# Redesigning an antibody against ribosomal protein bS16

The target was small ribosomal subunit protein bS16 from *Syntrophomonas wolfei* subsp. *wolfei*.

Target sequence: MATRIRLRRMGAKKSPFYRLVVADSRYPRDGRFIEELGYYNPSTTPATVKIDEEKALKWLASGAKPSDTARSLLQKQGIMARFAEIRK

Starting antibody Fv, with its heavy chain (HC) and light chain (LC) each numbered sequentially: VH: EVQLQESGPSLVKPSQTLSLTCSVTGDSISYQHYNWIRKFPGNKLEYMGYILIKGFDYYNPSLESRISITRDTSKNQYYLQLNSVTTEDTATYFCARSEDQWTIDYWGQGTTLTVSS VL: QAVVTQESALTTSPGETVTLTCRSSTGEEIRFYSANWVQEKPDHLFTGLIGGTDDRVPGVPARFSGSLIGDKAALTITGAQTEDEAIYFCALRHTSVYVFGGGTKLTVL

All structures and binding outcomes here were predicted by computation, and none was measured in an assay.

## LC Tyr33→His and LC Arg93→Lys

With LC Tyr33→His in CDR-L1 and LC Arg93→Lys in CDR-L3, the modelled interaction got stronger, and this variant became the baseline, the best design so far. Histidine lost the backbone hydrogen bond to target Arg19 and only grazed target Tyr39, while lysine preserved the salt bridge to target Glu36. Among several shifts elsewhere, HC Trp102 gained a hydrogen bond to that glutamate. The benefit may have been indirect, and neither replacement could be credited alone.

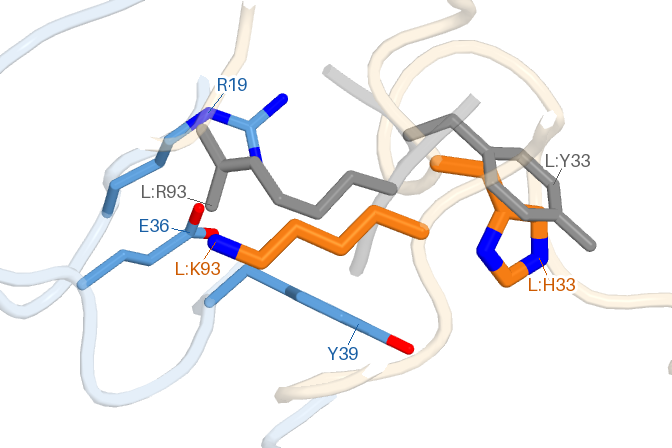
LC Arg93→Lys and LC Tyr33→His, with old side chains gray, new ones orange, and target Arg19, Glu36 and Tyr39 blue. Here and below, any dashes link polar atoms that lie close in one sampled model; the text goes by what most predictions agree on, which may be fewer bonds.

## HC Tyr50→Gly, HC Tyr58→Phe and LC Ser34→Ala

Combining HC Tyr50→Gly, HC Tyr58→Phe and LC Ser34→Ala gave a variant predicted to bind far worse. In the baseline's CDR-H2, HC Tyr50 hydrogen-bonded to target Glu35 and Lys55, and HC Tyr58 rested against that lysine. LC Ser34 only brushed target Arg19. The variant could not be placed reliably on the target, so its contacts were unknown, though losing a whole tyrosine side chain was a plausible cost.

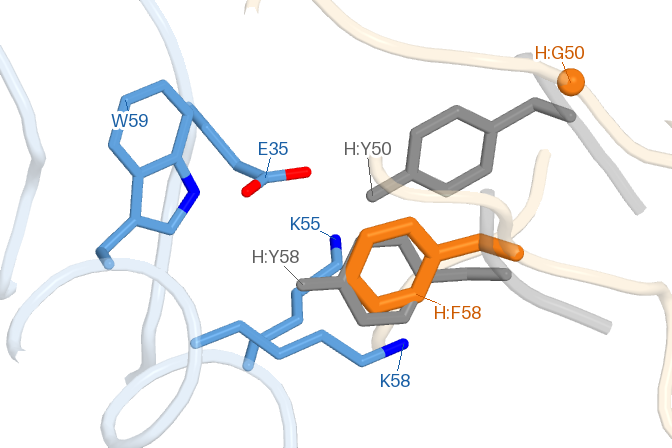
HC Tyr58→Phe and HC Tyr50→Gly with target Glu35, Lys55, Lys58 and Trp59.

## HC Phe56→Ile

HC Phe56→Ile, in CDR-H2, was inferior to the baseline by the score. Phenylalanine had lain across Lys58, Trp59 and Ser62 on a target helix, whereas isoleucine reached only the tryptophan. HC Ile53 also picked up contact with target Trp59, but in this background that apparently did not make up for the reduced coverage.

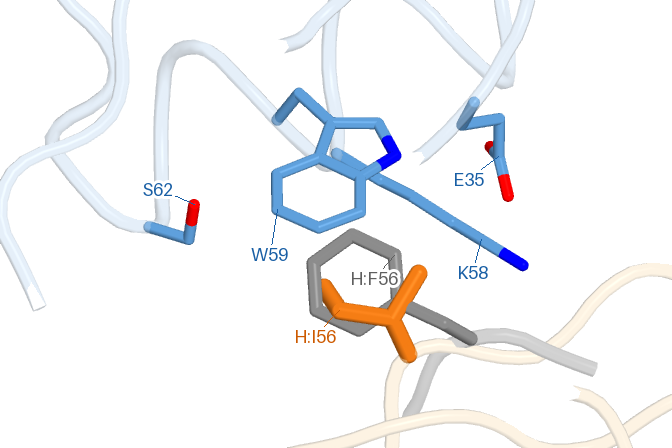
HC Phe56→Ile beside target Lys58, Trp59 and Ser62.

## HC Asp57→Gln and LC Arg31→Leu

Pairing HC Asp57→Gln with LC Arg31→Leu made the modelled interaction much weaker. Glutamine retained the backbone hydrogen bond to target Lys58. In CDR-L1, arginine had hydrogen-bonded to target Ser15, packed against target Phe17 and bonded through its backbone to target Arg19. Leucine, shorter and nonpolar, merely skimmed target Arg19 and Asn41, making it the likelier cause.

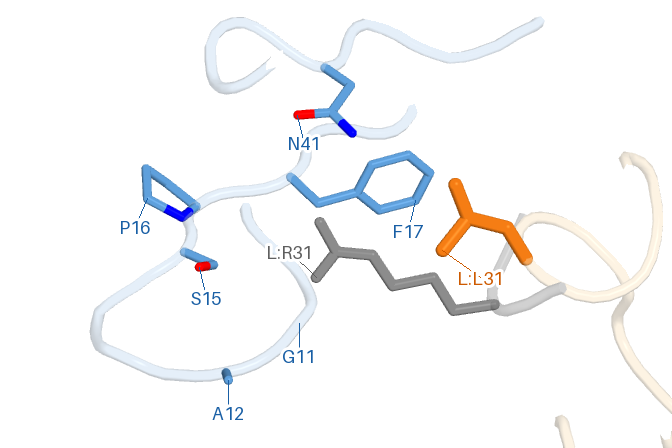
LC Arg31→Leu near target Ser15, Phe17 and Asn41.

## LC Phe32→Tyr

The variant carrying LC Phe32→Tyr was predicted to bind better and became the baseline. This CDR-L1 ring still sat among target Phe17, Tyr39, Asn41 and Thr48, and its backbone still bonded to target Arg19. Tyrosine added a hydrogen bond to target Asn41, although LC Glu29 lost its own. The hydroxyl probably helped by supplying a polar partner without sacrificing aromatic packing.

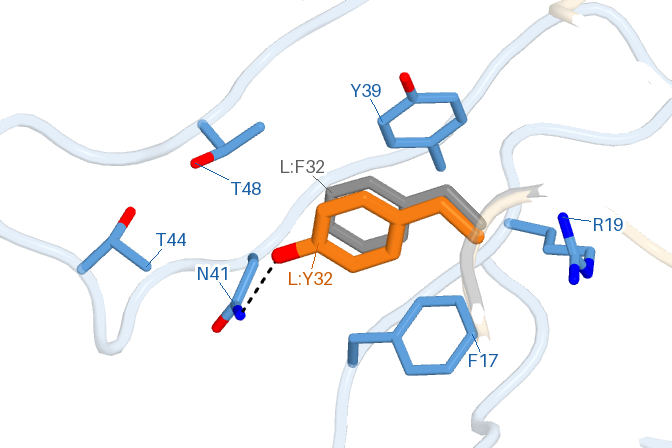
LC Phe32→Tyr among target Phe17, Arg19, Tyr39, Asn41 and Thr48.

## HC Asp100→Leu and LC Arg31→Ile

Together, HC Asp100→Leu and LC Arg31→Ile weakened the modelled interaction. In CDR-H3, aspartate's salt bridge to target Arg32 gave way to simple packing. Isoleucine kept the contacts with target Phe17 and Arg19 but lost the hydrogen bonding to target Ser15. Both replacements removed polar interactions, and either could have been responsible.

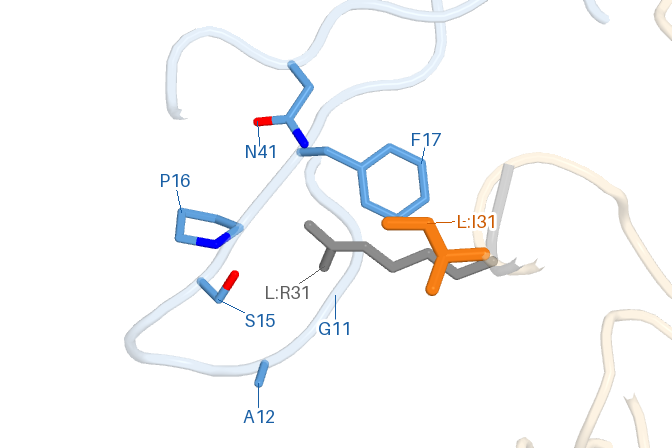
LC Arg31→Ile with target Ser15, Pro16 and Phe17.

## HC Phe56→Tyr and LC Tyr32→Trp

HC Phe56→Tyr with LC Tyr32→Trp was far inferior by the score. The new HC tyrosine held target Trp59 but let go of target Lys58 and Ser62. The LC tryptophan lay against target Glu36, Gly38 and Tyr39, abandoning target Phe17, Arg19, Asn41 and Thr48. The bulkier side chains may not have fitted where their predecessors had.

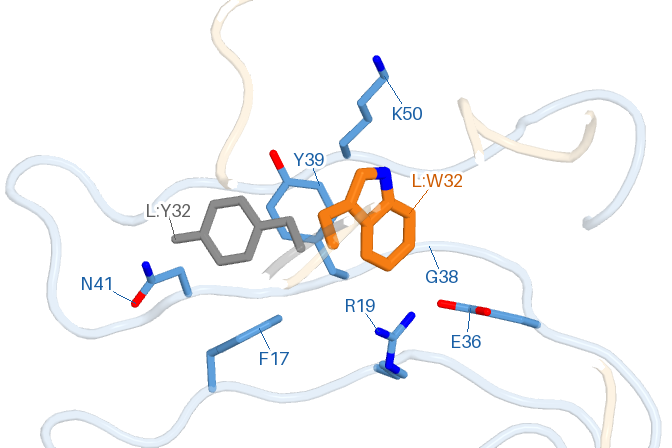
LC Tyr32→Trp near target Phe17, Glu36, Gly38, Tyr39 and Asn41.

## HC Tyr50→Arg and LC Ser96→Tyr

Predicted binding was much worse after HC Tyr50→Arg and LC Ser96→Tyr. Where tyrosine had hydrogen-bonded to both target Glu35 and Lys55, arginine formed a salt bridge with the first but brought positive charge near the second. In CDR-L3, serine's hydrogen bonds to target Asp52 and Lys55 were exchanged for packing against the lysine. This patch of mixed charges seemed to suit well-placed neutral hydroxyls.

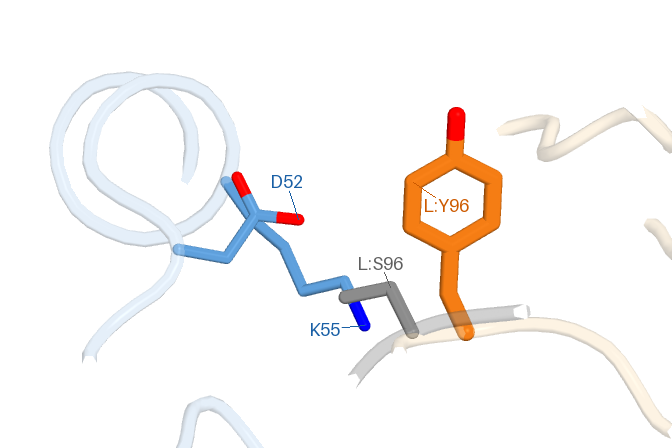
LC Ser96→Tyr beside target Asp52 and Lys55.

## HC Tyr58→Ser and HC Asp100→Asn

HC Tyr58→Ser and HC Asp100→Asn left the modelled interaction about unchanged, so the baseline stayed. Serine lost tyrosine's hydrogen bond to target Asp52 and scarcely reached target Lys55. Asparagine traded the salt bridge with target Arg32 for contact with target Phe33. The original interactions may have been dispensable, unless the replacements offset each other.

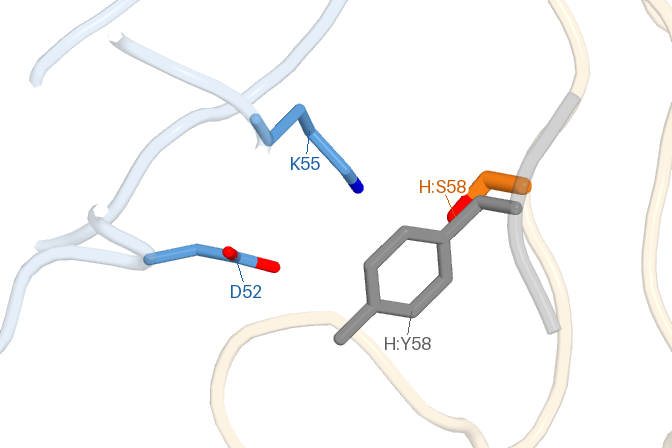
HC Tyr58→Ser with target Asp52 and Lys55.

## HC Phe56→Ile in the LC Tyr32 background

Tried on the baseline that now contained LC Tyr32, HC Phe56→Ile was roughly level by the score and was not kept. Isoleucine again retained target Trp59 while losing target Lys58 and Ser62. The contacts did not explain why the same loss had mattered more before.

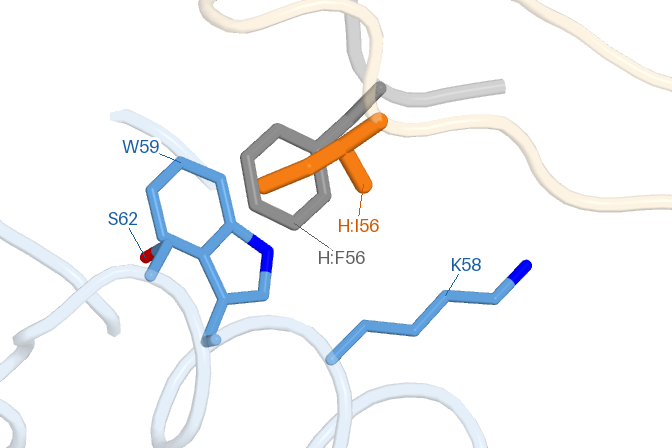
HC Phe56→Ile near target Lys58, Trp59 and Ser62.

## HC Leu52→Phe, LC Glu29→Asp and LC Tyr32→His

The modelled interaction got far weaker with HC Leu52→Phe, LC Glu29→Asp and LC Tyr32→His. Phenylalanine stayed on target Trp59 but swapped target Glu35 for Ile34, and aspartate gained a hydrogen bond to target Asn41. Histidine hydrogen-bonded to target Tyr39 and Asn41, yet lost target Thr48 and Arg19. HC Tyr50 and HC Tyr58 also shed packing, suggesting that the added polar contacts could not compensate for a poorer fit.

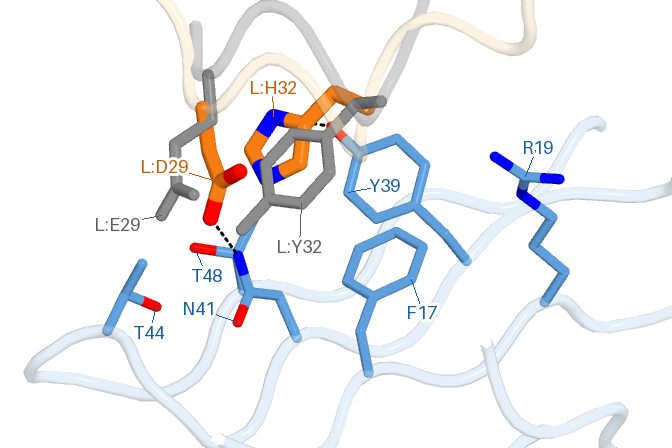
LC Tyr32→His and LC Glu29→Asp among target Phe17, Tyr39, Asn41 and Thr48.

## HC Lys54→His

The HC Lys54→His variant was predicted to bind about as well as the baseline, which remained in place. Neither side chain made lasting contact with the target from this CDR-H2 position, which probably explained the lack of effect.

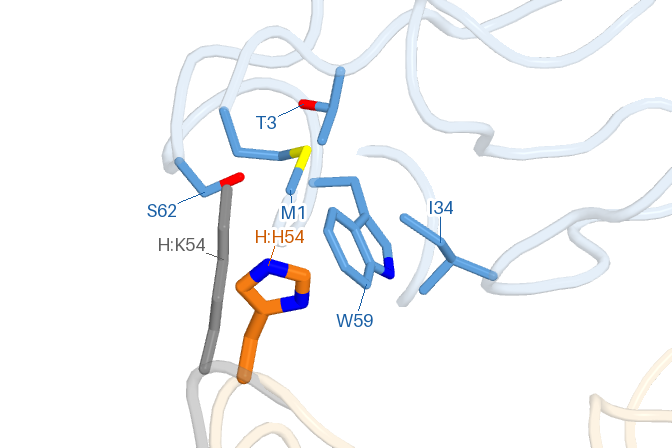
HC Lys54→His with target Met1, Trp59 and Ser62.

## HC Ile53→Phe, HC Gln101→Asp and HC Trp102→Gln

The combination of HC Ile53→Phe, HC Gln101→Asp and HC Trp102→Gln was superior by the score, and all three were carried forward. Phenylalanine reached the hydrophobic target residues Ile34 and Trp59, where isoleucine had made no consistent contact. In CDR-H3, aspartate replaced glancing contacts with a hydrogen bond to the backbone of target Glu36, despite lying against the similarly charged target Glu35. HC Gln102 kept target Phe33 but lost target Met10. The new packing and hydrogen bond may both have helped, but no replacement was tested separately.

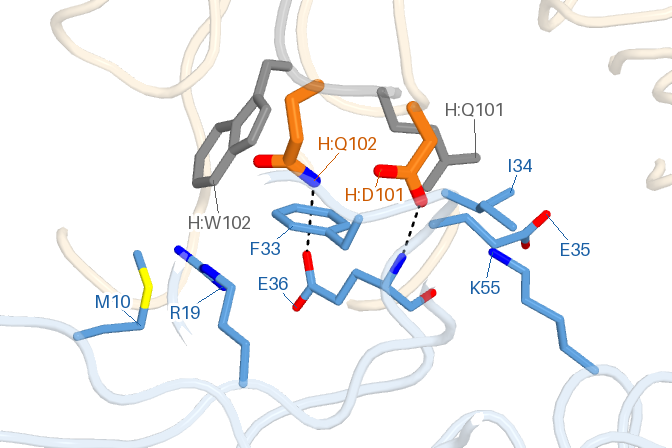
HC Gln101→Asp and HC Trp102→Gln near target Met10, Phe33, Glu35 and Glu36.

## LC Arg31→Lys and LC Tyr32→Asn

LC Arg31→Lys and LC Tyr32→Asn sharply weakened the modelled interaction. Lysine still engaged target Ser15 and Phe17, and asparagine still hydrogen-bonded to target Asn41. However, both positions lost their backbone bonds to target Arg19, and contact with target Thr48 vanished. Preserving charge and polarity was apparently insufficient without the original shapes.

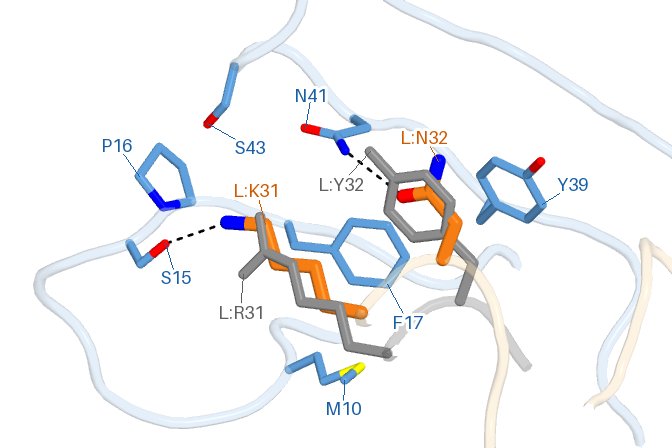
LC Arg31→Lys and LC Tyr32→Asn beside target Ser15, Phe17, Tyr39 and Asn41.

## HC His33→Phe and HC Tyr58→Asn

A variant with HC His33→Phe and HC Tyr58→Asn was predicted to bind far worse. In CDR-H1, phenylalanine touched target Ile34 and Glu35 but could not reproduce histidine's hydrogen bond to the glutamate. Asparagine stayed against target Lys55 and lost the bond to target Asp52. Since an earlier variant had tolerated losing HC Tyr58, suspicion fell mainly on removing the histidine.

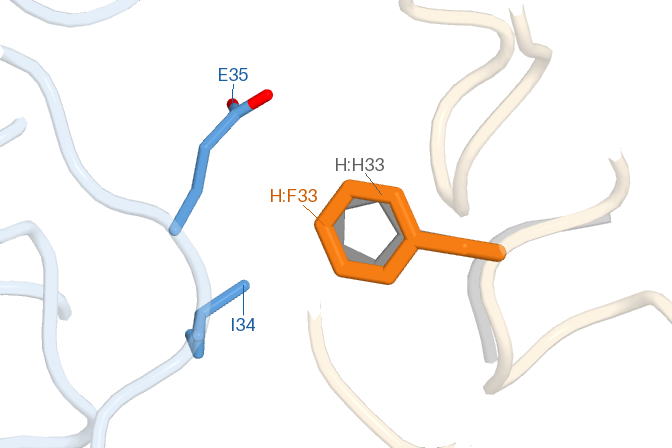
HC His33→Phe with target Ile34 and Glu35.

## HC Phe53→Tyr, LC Tyr32→Gln and LC Ser34→Asp

HC Phe53→Tyr, LC Tyr32→Gln and LC Ser34→Asp produced a variant that was greatly inferior by the score. The HC ring remained on target Ile34 and Trp59. Glutamine hydrogen-bonded to target Tyr39 and Asn41 but lost target Thr48 and Arg19. Aspartate gained a salt bridge to target Arg19 while approaching the negative target Glu36. Repulsion, the missing LC ring, or both may have outweighed that gain.

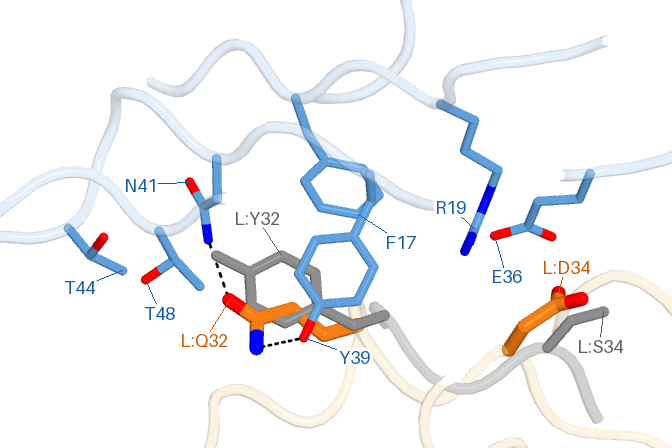
LC Tyr32→Gln and LC Ser34→Asp among target Arg19, Glu36, Tyr39 and Asn41.

## HC Phe56→Ile and HC Ser98→Leu

With HC Phe56→Ile and HC Ser98→Leu, the modelled interaction got stronger, and both replacements were kept. Isoleucine lost target Ser62 but this time held both target Lys58 and Trp59. Elsewhere, HC Lys54 reached target Ser62, HC Tyr31 met target Met1, and HC Tyr50 regained its hydrogen bond to target Lys55, although some other polar contacts disappeared. HC position 98, in CDR-H3, had no persistent target contact before or after. Leucine may have acted through loop shape, or the changed background may have suited isoleucine.

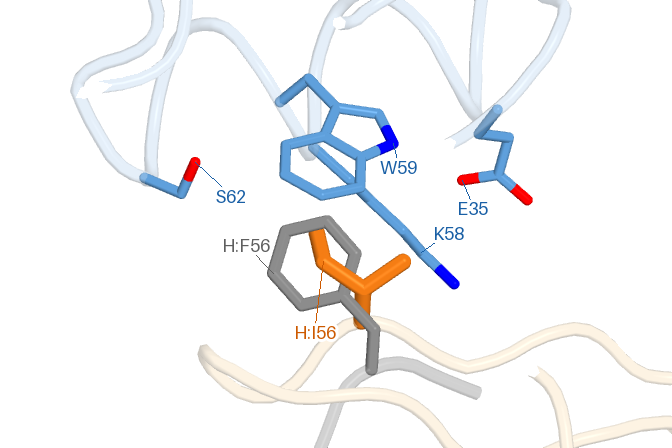
HC Phe56→Ile with target Glu35, Lys58, Trp59 and Ser62.

## The resulting design

That variant was the best overall, with a confidently modelled interface, and was predicted to bind far better than the starting antibody. It carried HC Ile53→Phe, Phe56→Ile, Ser98→Leu, Gln101→Asp and Trp102→Gln, together with LC Phe32→Tyr, Tyr33→His and Arg93→Lys.

Final sequence: VH: EVQLQESGPSLVKPSQTLSLTCSVTGDSISYQHYNWIRKFPGNKLEYMGYILFKGIDYYNPSLESRISITRDTSKNQYYLQLNSVTTEDTATYFCARLEDDQTIDYWGQGTTLTVSS VL: QAVVTQESALTTSPGETVTLTCRSSTGEEIRYHSANWVQEKPDHLFTGLIGGTDDRVPGVPARFSGSLIGDKAALTITGAQTEDEAIYFCALKHTSVYVFGGGTKLTVL

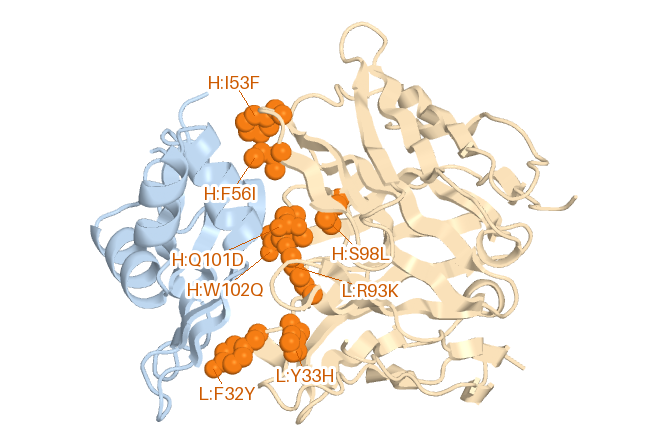
The final complex, with the target pale blue, the binder pale orange and side chains differing from the start as orange spheres.

## What the predictions favored against bS16

The clearest preference was for tyrosine at LC 32, the only replacement that improved predicted binding on its own. It combined aromatic packing around target Phe17, Tyr39 and Thr48 with a hydrogen bond to target Asn41. Beside it, the predictions favored LC Arg31, spanning target Ser15, Phe17 and Arg19. Every variant that removed either residue fared worse, although each also carried another replacement.

Around target Glu35, Asp52 and Lys55, the favored designs kept hydrogen-bonding side chains: HC His33, HC Tyr50 and LC Ser96. Target Trp59 was covered by hydrophobic ones, HC Leu52, Phe53 and Ile56, with the value of that isoleucine depending on context. HC Asp57 and HC Asp100 paired with target Lys58 and Arg32, though the latter salt bridge appeared expendable in one variant.

The predictions argued against tryptophan or smaller polar residues at LC 32, against trading the hydrogen bonds to target Ser15 or Glu35 for nonpolar contact, and for caution with new charges where the target presented both signs close together. A new salt bridge was no guarantee of stronger predicted binding when the surrounding fit was lost.